# Tuning a minibinder against a Synechococcus type II secretion system protein

The surface covered by this 94-residue helical minibinder was made up of a loop with exposed hydrophobic side chains and backbone groups, the helical stretch after it, and the nearby C-terminal tip. It belonged to a type II secretion system protein from an unclassified Synechococcus.

Target sequence: MISSVILASAVTMSVQLSNSTVNGMQRMDQRARVDSAMAAHMEKIRDRAFEHLCIQGCDDSQLTQQLKYDLSKLKPLCETNSLGSSLVTGLQDTTRYNEDLTIPFNIKNKLETAGSTSSVTSVTITPIIIPTRNQINVTLSAGDTGQSVSTSIVPHAQGWCR

Starting binder: SEELLREAQRELERFFRRLMRELRRRLREIAEEGDGDDDEVEEAKEDAVWDAIIELQKFVVKLLKRLKNPAQRKRLIKMADRYFRAIEEELDNN

Co-folded model of the target and the binder:
């Protein structure tokens, strides 16, 4: 009687600890996947900011600085301090890039539990992009996990404003 | 071939000579119409130089589309870089 109660209690506590450990690992994995997705999306935004107003590929080491960016488009944007708004339009361009970087997107989050079929949940990441003069302020938020990242990005073409 | 580069270089030289002549004429007109050294005259001169740089950029980009050989593109770019610097120096000389 007493040995059976002790064994049953030990098995019950072992199952509860295993479930808590698995749930903790899955939450850590979820947060890591969200962090990775936010970093990747931010890099896409930075890449597009670097390419904004490019004529021939801005990473071409053969081009001098006066040949990298479209100065005829840049000049009025510099004069009106609207390069940030112009960049937001470039972030929304699906013709050249096939992706609008300003809209919410989902990532899949795998949840595996012992002895059962896992379910896949989505975590939505929402960009908030505010143009301010010749830069943008970017915030990426994942409301489901409470994660957020914010930064300011200046398009590289701004360096050629006169 | 080398003929493509030489052709592009001749076109660039002719374009630059015309561009520089027009820029110098415009800078002279700005100086003659101004009241001396006020900020409006300097802004107009900077704008004229800016416009000339834009025109040269457009022309060089067009020429570069015709040259596929990387060494030929590099040589034309070096020639264009000298011309960009010459245009910028017109502002310092006025």
């Amino acid at each position: 009687m007493i040995s059976s109660v002790i064994l049953a209690s030990a098995v019950t506590m072992s199952v509860q600890l295993s479930n808590s450990t698995v749930n903790g690992m899955q939450r850590m994995d979820q947060r890591a996947r969200v962090d990775s997705a936010m970093a990747a999306h931010m890099e896409k935004i930075r890449d597009r900011a670097f390419e904004h107003l490019c004529i021939q590929g801005c990473d071409d080491s053969q081009l001098t600085q006066q040949l990298k960016y479209d100065l005829s488009k840049l000049k009025p944007l510099c004069e009106t301090n609207s390069l940030g708004s112009s960049l937001v339009t470039g972030l929304q361009d699906t013709t050249r890039y096939n992706e609008d970087l300003t809209i919410p997107f989902n990532i899949k989050n795998k949840l595996e539990t012992a002895g059962s079929t896992s379910s896949v949940t989505s975590v939505t990441i929402t960009p908030i992009i505010i143009p301010t003069r010749n830069q943008i302020n970017v915030t990426l938020s994942a409301g489901d996990t409470g994660q957020s990242v914010s930064t300011s990005i200046v398009p590289h073409a701004q360096g050629w404003c006169r | 071939s080398e003929e493509l580069l030489r052709e592009a270089q001749r076109e660039l030289e002719r374009f630059f000579r015309r561009l520089m002549r027009e820029l110098r004429r415009r800078l002279r007109e700005i100086a003659e119409e101004g009241d001396g050294d006020d900020d409006e005259v300097e802004e107009a001169k900077e704008d004229a130089v800016w416009d000339a740089i834009i025109e040269l950029q457009k022309f060089v980009v067009k020429l570069l589309k015709r040259l596929k050989n990387p060494a030929q593109r590099k040589r034309l770019i070096k020639m264009a870089d000298r011309y960009f610097r010459a245009i910028e120096e017109e502002l310092d000389n006025n």

The binder faced this surface with helices 2 and 3, and each trial mutated the best design so far. All structures here, and all gains, losses and ties, were computed rather than measured.

## Trial 1: Q57M+E88R

Binder Gln57, on helix 2, hydrogen-bonded to the target backbone at Gln66, Tyr69 and Leu71, while Glu88, on helix 3, bonded to target Gln66 and Arg162. Predicted affinity fell sharply, and no reliable complex emerged. Methionine cannot replace those backbone bonds, and arginine may repel target Arg162, so either could have contributed.

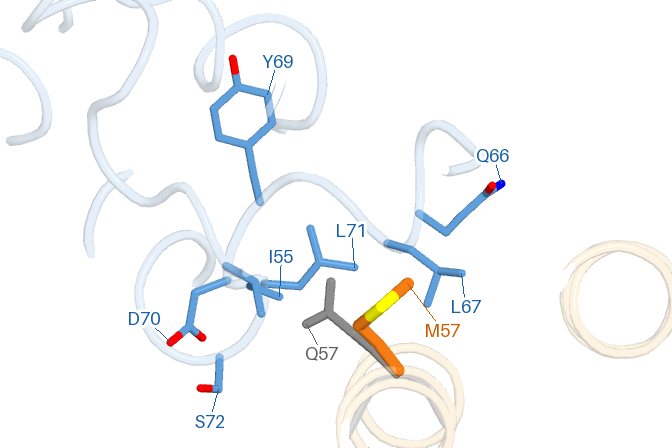
Q57M overlaid on the earlier pose, with the old side chain gray, the new one orange, and target residues including Gln66, Tyr69 and Leu71 blue. Only one of the repeated predictions is pictured each time, with dashes for its possible hydrogen bonds; the text counts only contacts that most of the models share.

## Trial 2: W50L+Q57D

Binder Trp50, on helix 2, lay against target Leu71, Lys75 and Arg162, and was mutated along with the backbone-binding Gln57. The pair was predicted to diminish binding greatly, leaving the binder's placement uncertain. Leucine covers less surface, and aspartate cannot donate hydrogen bonds to backbone carbonyls; both are plausible causes.

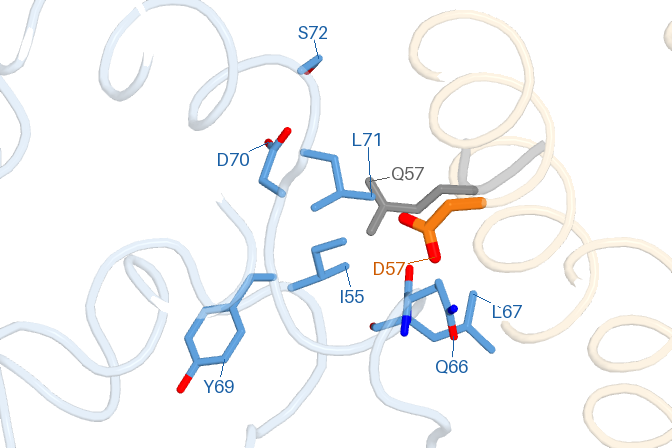
Q57D overlaid on the earlier pose, near target Gln66, Tyr69 and Leu71.

## Trial 3: V61D+R73F

Binder Val61, on helix 2, grazed target Ile55, Gln56 and Leu67, and Arg73, on helix 3, just reached target Gln56. Predicted affinity plunged, with no dependable binding mode. A carboxylate beside hydrophobic groups was probably costly, though R73F may have shared the blame.

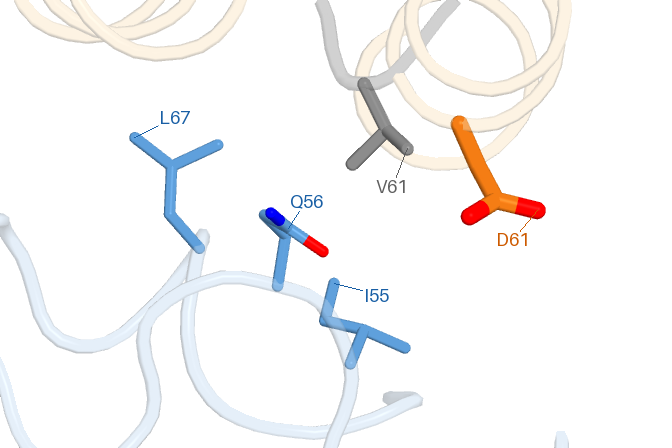
V61D beside target Ile55, Gln56 and Leu67.

## Trial 4: I53L+R85D

Binder Ile53, on helix 2, brushed target Leu71 and Arg162; Arg85, on helix 3, had no regular partner. These mutations were predicted to boost binding, and both were carried forward.

Leu53 kept the same light contacts and Asp85 skimmed target Gln66, which explained little. However, binder Trp50 now also reached target Leu74 and Cys78, and binder Arg73 formed a salt bridge with target Asp60, suggesting a subtly better fit overall.

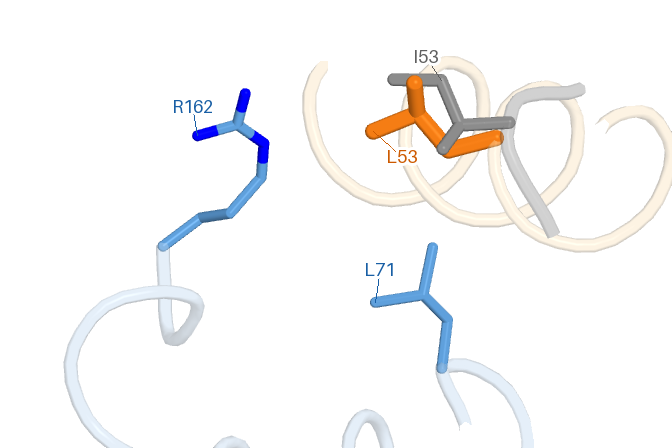
I53L with target Leu71 and Arg162.

## Trial 5: W50F+Q57T

Binder Trp50 now spanned target Leu71, Leu74, Lys75, Cys78 and Arg162, and binder Gln57 still held the target backbone. Predicted affinity fell steeply, and the complex could not be modelled with confidence. A smaller ring and a shorter polar side chain may both have lacked reach.

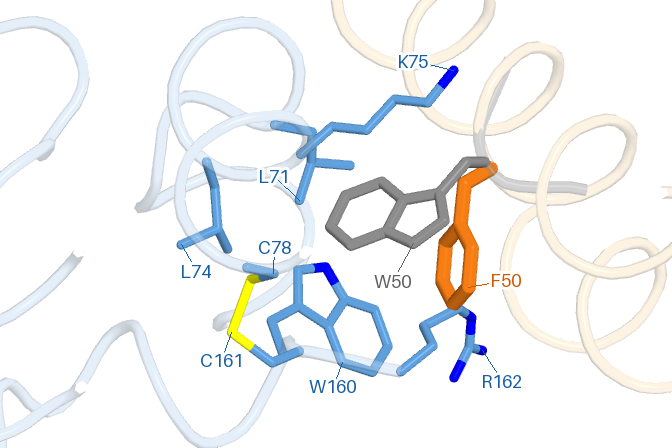
W50F overlaid on the earlier pose, among target Leu71, Leu74, Lys75, Cys78 and Arg162.

## Trial 6: I54T+E88Y

Binder Ile54, on helix 2, rested on target Leu71, Ser72 and Lys75, while binder Glu88 paired with target Gln66 and Arg162. A large fall in predicted affinity followed. Thr54 retained only target Ser72, Tyr88 met its partners without the polar bonds, and binder Trp50 lost target Cys78. Thinner hydrophobic packing on the target helix was a likely contributor.

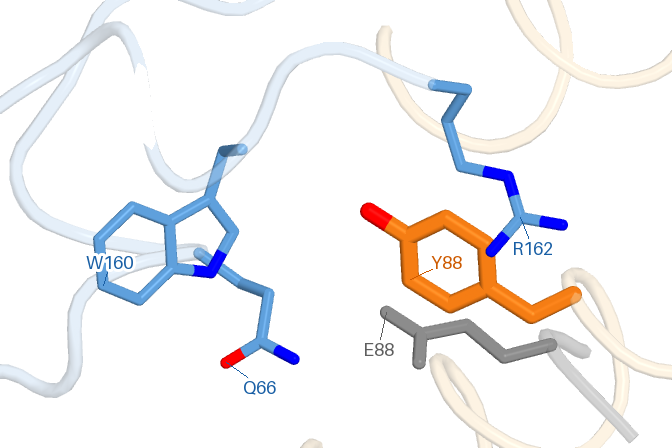
E88Y near target Gln66, Trp160 and Arg162.

## Trial 7: I54N+K74Y

Binder Ile54, seated on the target helix, was mutated with Lys74, a helix 3 residue in faint contact with target Gln62. The combination was predicted to diminish binding severely. No trustworthy pose remained, possibly because polar asparagine was a poor neighbor for target Leu71, although its effect was not isolated.

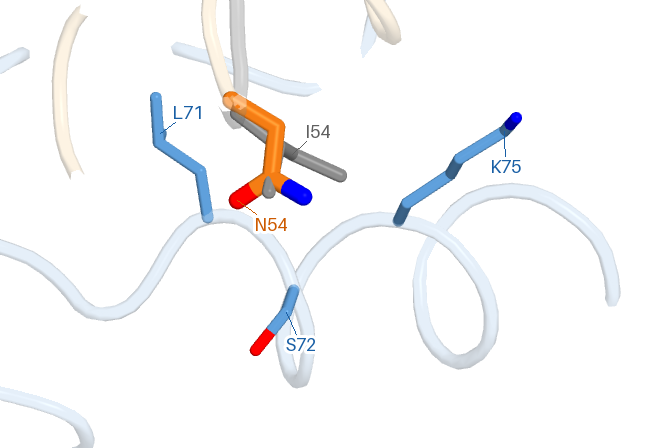
I54N facing target Leu71, Ser72 and Lys75.

## Trial 8: F84L+E88G

On binder helix 3, Phe84 covered target Gln66 and Leu67, and Glu88 bonded to target Gln66 and Arg162. Predicted affinity held roughly steady, and the pair was not adopted. Leu84 kept both partners, Gly88 gave up the polar bonds, and binder Ile77 picked up target Leu63. Apparently neither the ring nor that salt bridge was essential.

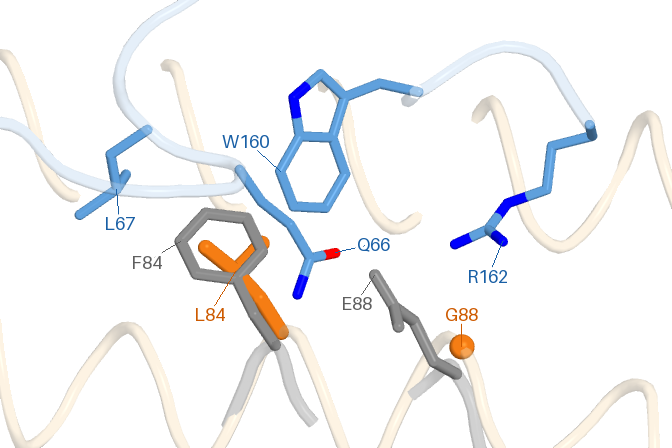
F84L+E88G with target Gln66, Leu67, Trp160 and Arg162.

## Trial 9: L53S+D81H

Binder Leu53 lightly met target Leu71 and Arg162, and Asp81, on helix 3, hydrogen-bonded to target Thr64. Predicted binding was essentially unchanged, so neither mutation was kept. Ser53 gained a hydrogen bond to target Arg162, while His81 stayed against target Thr64 without one. Gains and losses may have cancelled.

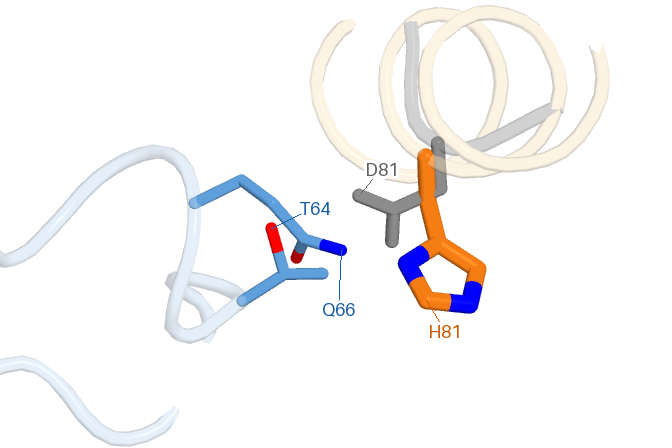
D81H beside target Thr64 and Gln66.

## Trial 10: D51A+I77L

Binder Asp51, on helix 2, formed a salt bridge with target Lys75; Ile77, on helix 3, leaned on target Gln62, Thr64 and Leu67. Predicted affinity fell heavily. Ala51 had no lasting contact, and Leu77 sat against target Leu63 and Leu67. The bonds from binder Pro70 and Arg73 to target Gln62 and Asp60 also vanished. The missing charge, a shifted helix 3, or both could explain the loss.

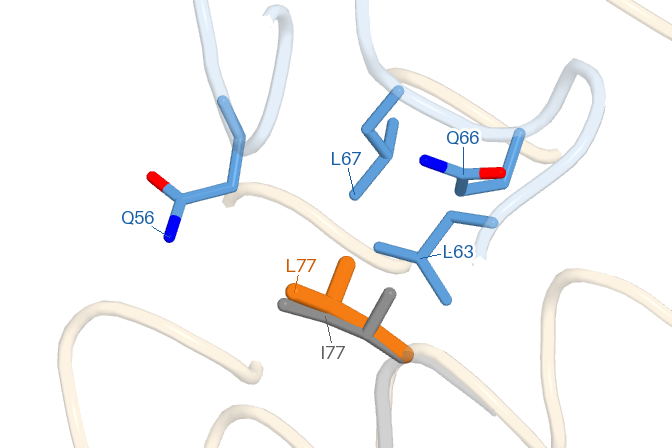
I77L near target Leu63 and Leu67, with the old binder overlaid on the new pose.

## Trial 11: D47N+D81S

Binder Asp47, on helix 2, paired with target Lys75 but lay near the target's like-charged Glu79; binder Asp81 bonded to target Thr64. The predicted effect on binding was neutral, and the best design so far stood. Both new side chains made only glancing contacts. Relief from repulsion may have offset the loss of salt bridges here and elsewhere.

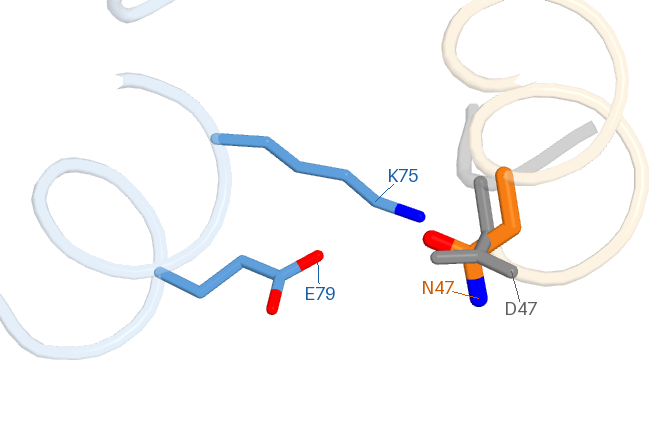
D47N with target Lys75 and Glu79.

## Trial 12: V49F+Q57W

On binder helix 2, Val49 had no persistent target contact, whereas Gln57 was tucked against the target backbone. These mutations were predicted to diminish binding drastically, and no convincing complex formed. Tryptophan was probably too bulky for glutamine's site and unable to reproduce its bonds, though V49F was not tested alone.

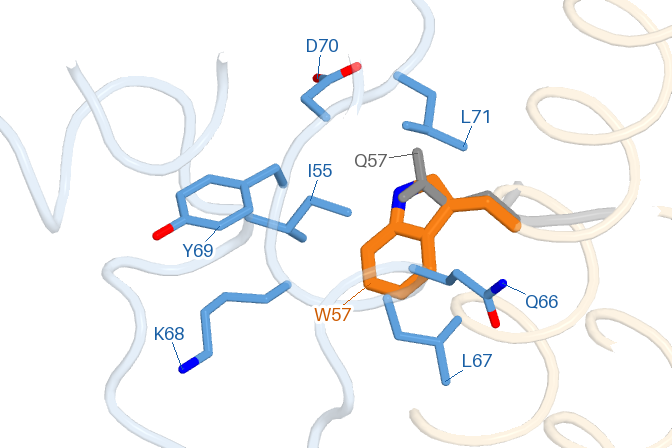
Q57W overlaid on the earlier pose, beside target Ile55 and Gln66 through Leu71.

## Trial 13: D47M+I77E

Binder Asp47 sat by target Lys75 and Glu79, and binder Ile77 against target Gln62, Thr64 and Leu67. Predicted affinity fell. Met47 traded the salt bridge for contact with target Glu79, Glu77 kept only target Leu67, and binder Pro70 and Arg73 again lost their bonds. A charge on this partly hydrophobic loop was plausibly unfavorable.

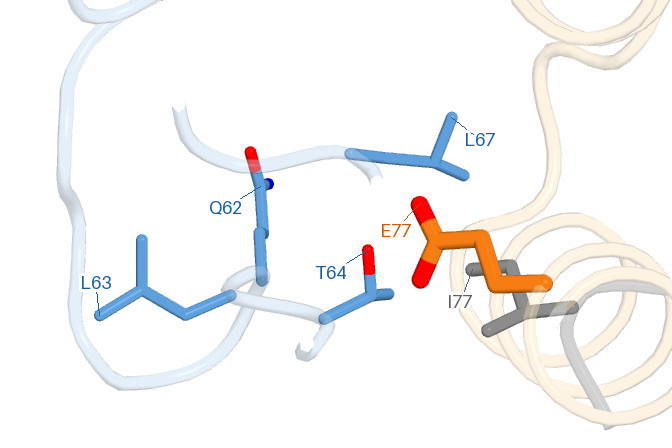
I77E among target Gln62, Leu63, Thr64 and Leu67.

## Trial 14: E43A+E88D

Binder Glu43, on helix 2, made no consistent contact, while binder Glu88 engaged target Gln66 and Arg162. Predicted affinity hardly moved, and the mutations were left behind. Ala43 stayed clear of the target, and Asp88 kept only the salt bridge, again suggesting a forgiving position.

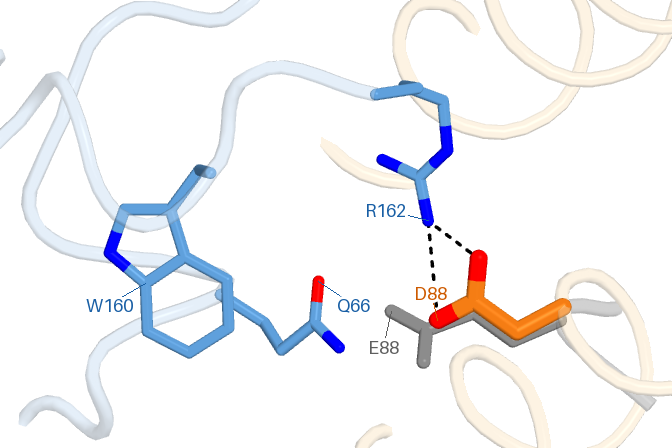
E88D near target Gln66, Trp160 and Arg162.

## Trial 15: D47E+I54Q

Binder Asp47 and Ile54 both contacted target Lys75, the latter also meeting target Leu71 and Ser72. Predicted affinity dropped a long way, and the pose became unreliable. Since D47E preserved the charge, another polar replacement for Ile54 was the likelier cause.

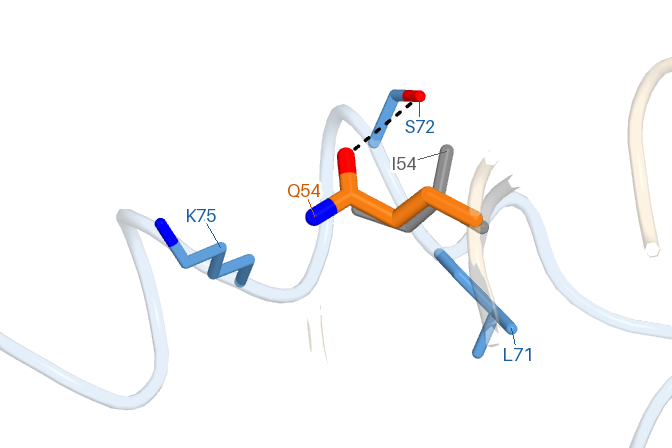
I54Q facing target Leu71, Ser72 and Lys75.

## Trial 16: Q57N+V60A

Binder Gln57 bonded to the target backbone, and Val60, a turn along helix 2, touched target Leu67. Shortening both was predicted to diminish binding strongly. Asn57 still bonded to target Gln66 and Tyr69 but lost the hydrogen bond to target Leu71, and Ala60 scarcely reached target Leu67. Length seemed to matter at one or both sites.

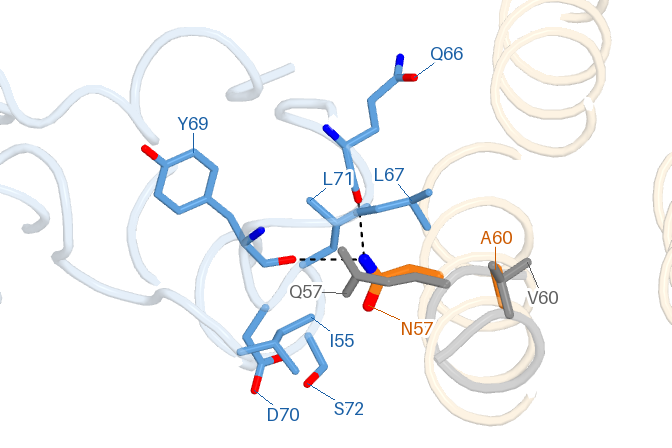
Q57N+V60A with target Gln66, Leu67, Tyr69 and Leu71.

## Trial 17: E46M+V61L

On binder helix 2, Glu46 lacked a stable partner and Val61 only grazed target Ile55. Predicted affinity rose, and both mutations were kept. Met46 lay against target Arg162, and Leu61 nestled among target Ile55, Leu63 and Leu67. Added nonpolar contact at either site probably outweighed losses such as the hydrogen bond from binder Asp81 to target Thr64.

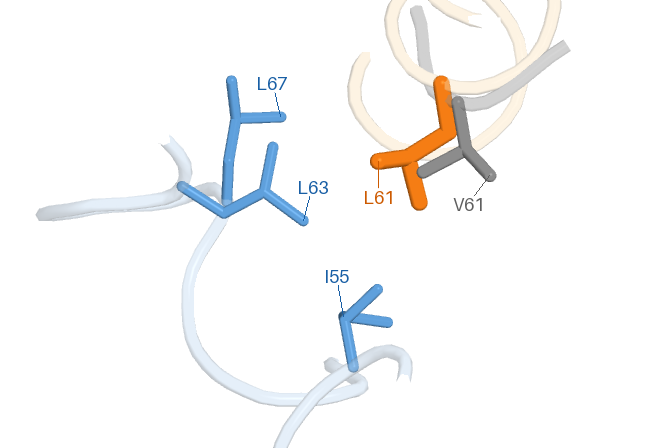
V61L among target Ile55, Leu63 and Leu67.

## The final design

The best design overall carried E46M+I53L+V61L+R85D, and its predicted affinity was far above that of the starting binder.

Final binder: SEELLREAQRELERFFRRLMRELRRRLREIAEEGDGDDDEVEEAKMDAVWDALIELQKFVLKLLKRLKNPAQRKRLIKMADRYFDAIEEELDNN

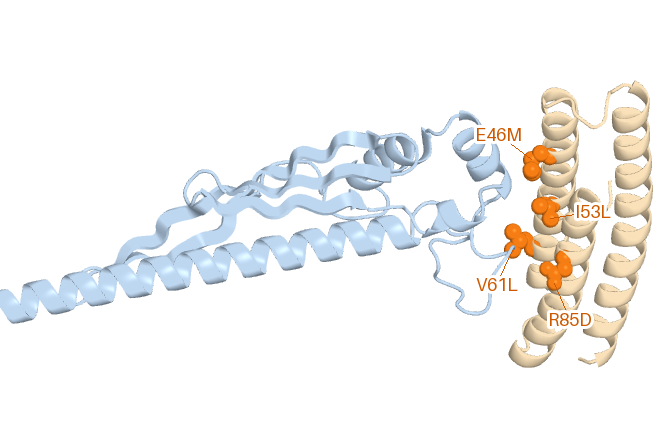
The whole final complex, with the target pale blue, the binder pale orange, and side chains that differ from the start as orange spheres.

## What this target wants from a binder

The predictions favored an interface built around Trp50, Ile54 and Gln57 of binder helix 2: a large aromatic and a branched hydrophobic side chain on the target helix, and an amide long enough to bond to the backbone of target Gln66, Tyr69 and Leu71. Every variant that replaced one of them fared far worse, although mutations always came in pairs, so individual roles remain inferences.

Around target Leu67, the models favored hydrophobic binder residues: Val60, Leu61, Ile77, and phenylalanine or leucine at 84. They also supported keeping binder Asp51 opposite target Lys75, and possibly binder Met46 against target Arg162. Binder positions 47, 53, 81 and 88 accepted some substitutions with little predicted effect. The predictions argued against polar residues at binder position 54, negative charges at 61 or 77, smaller side chains at 50, and trading away the glutamine at 57.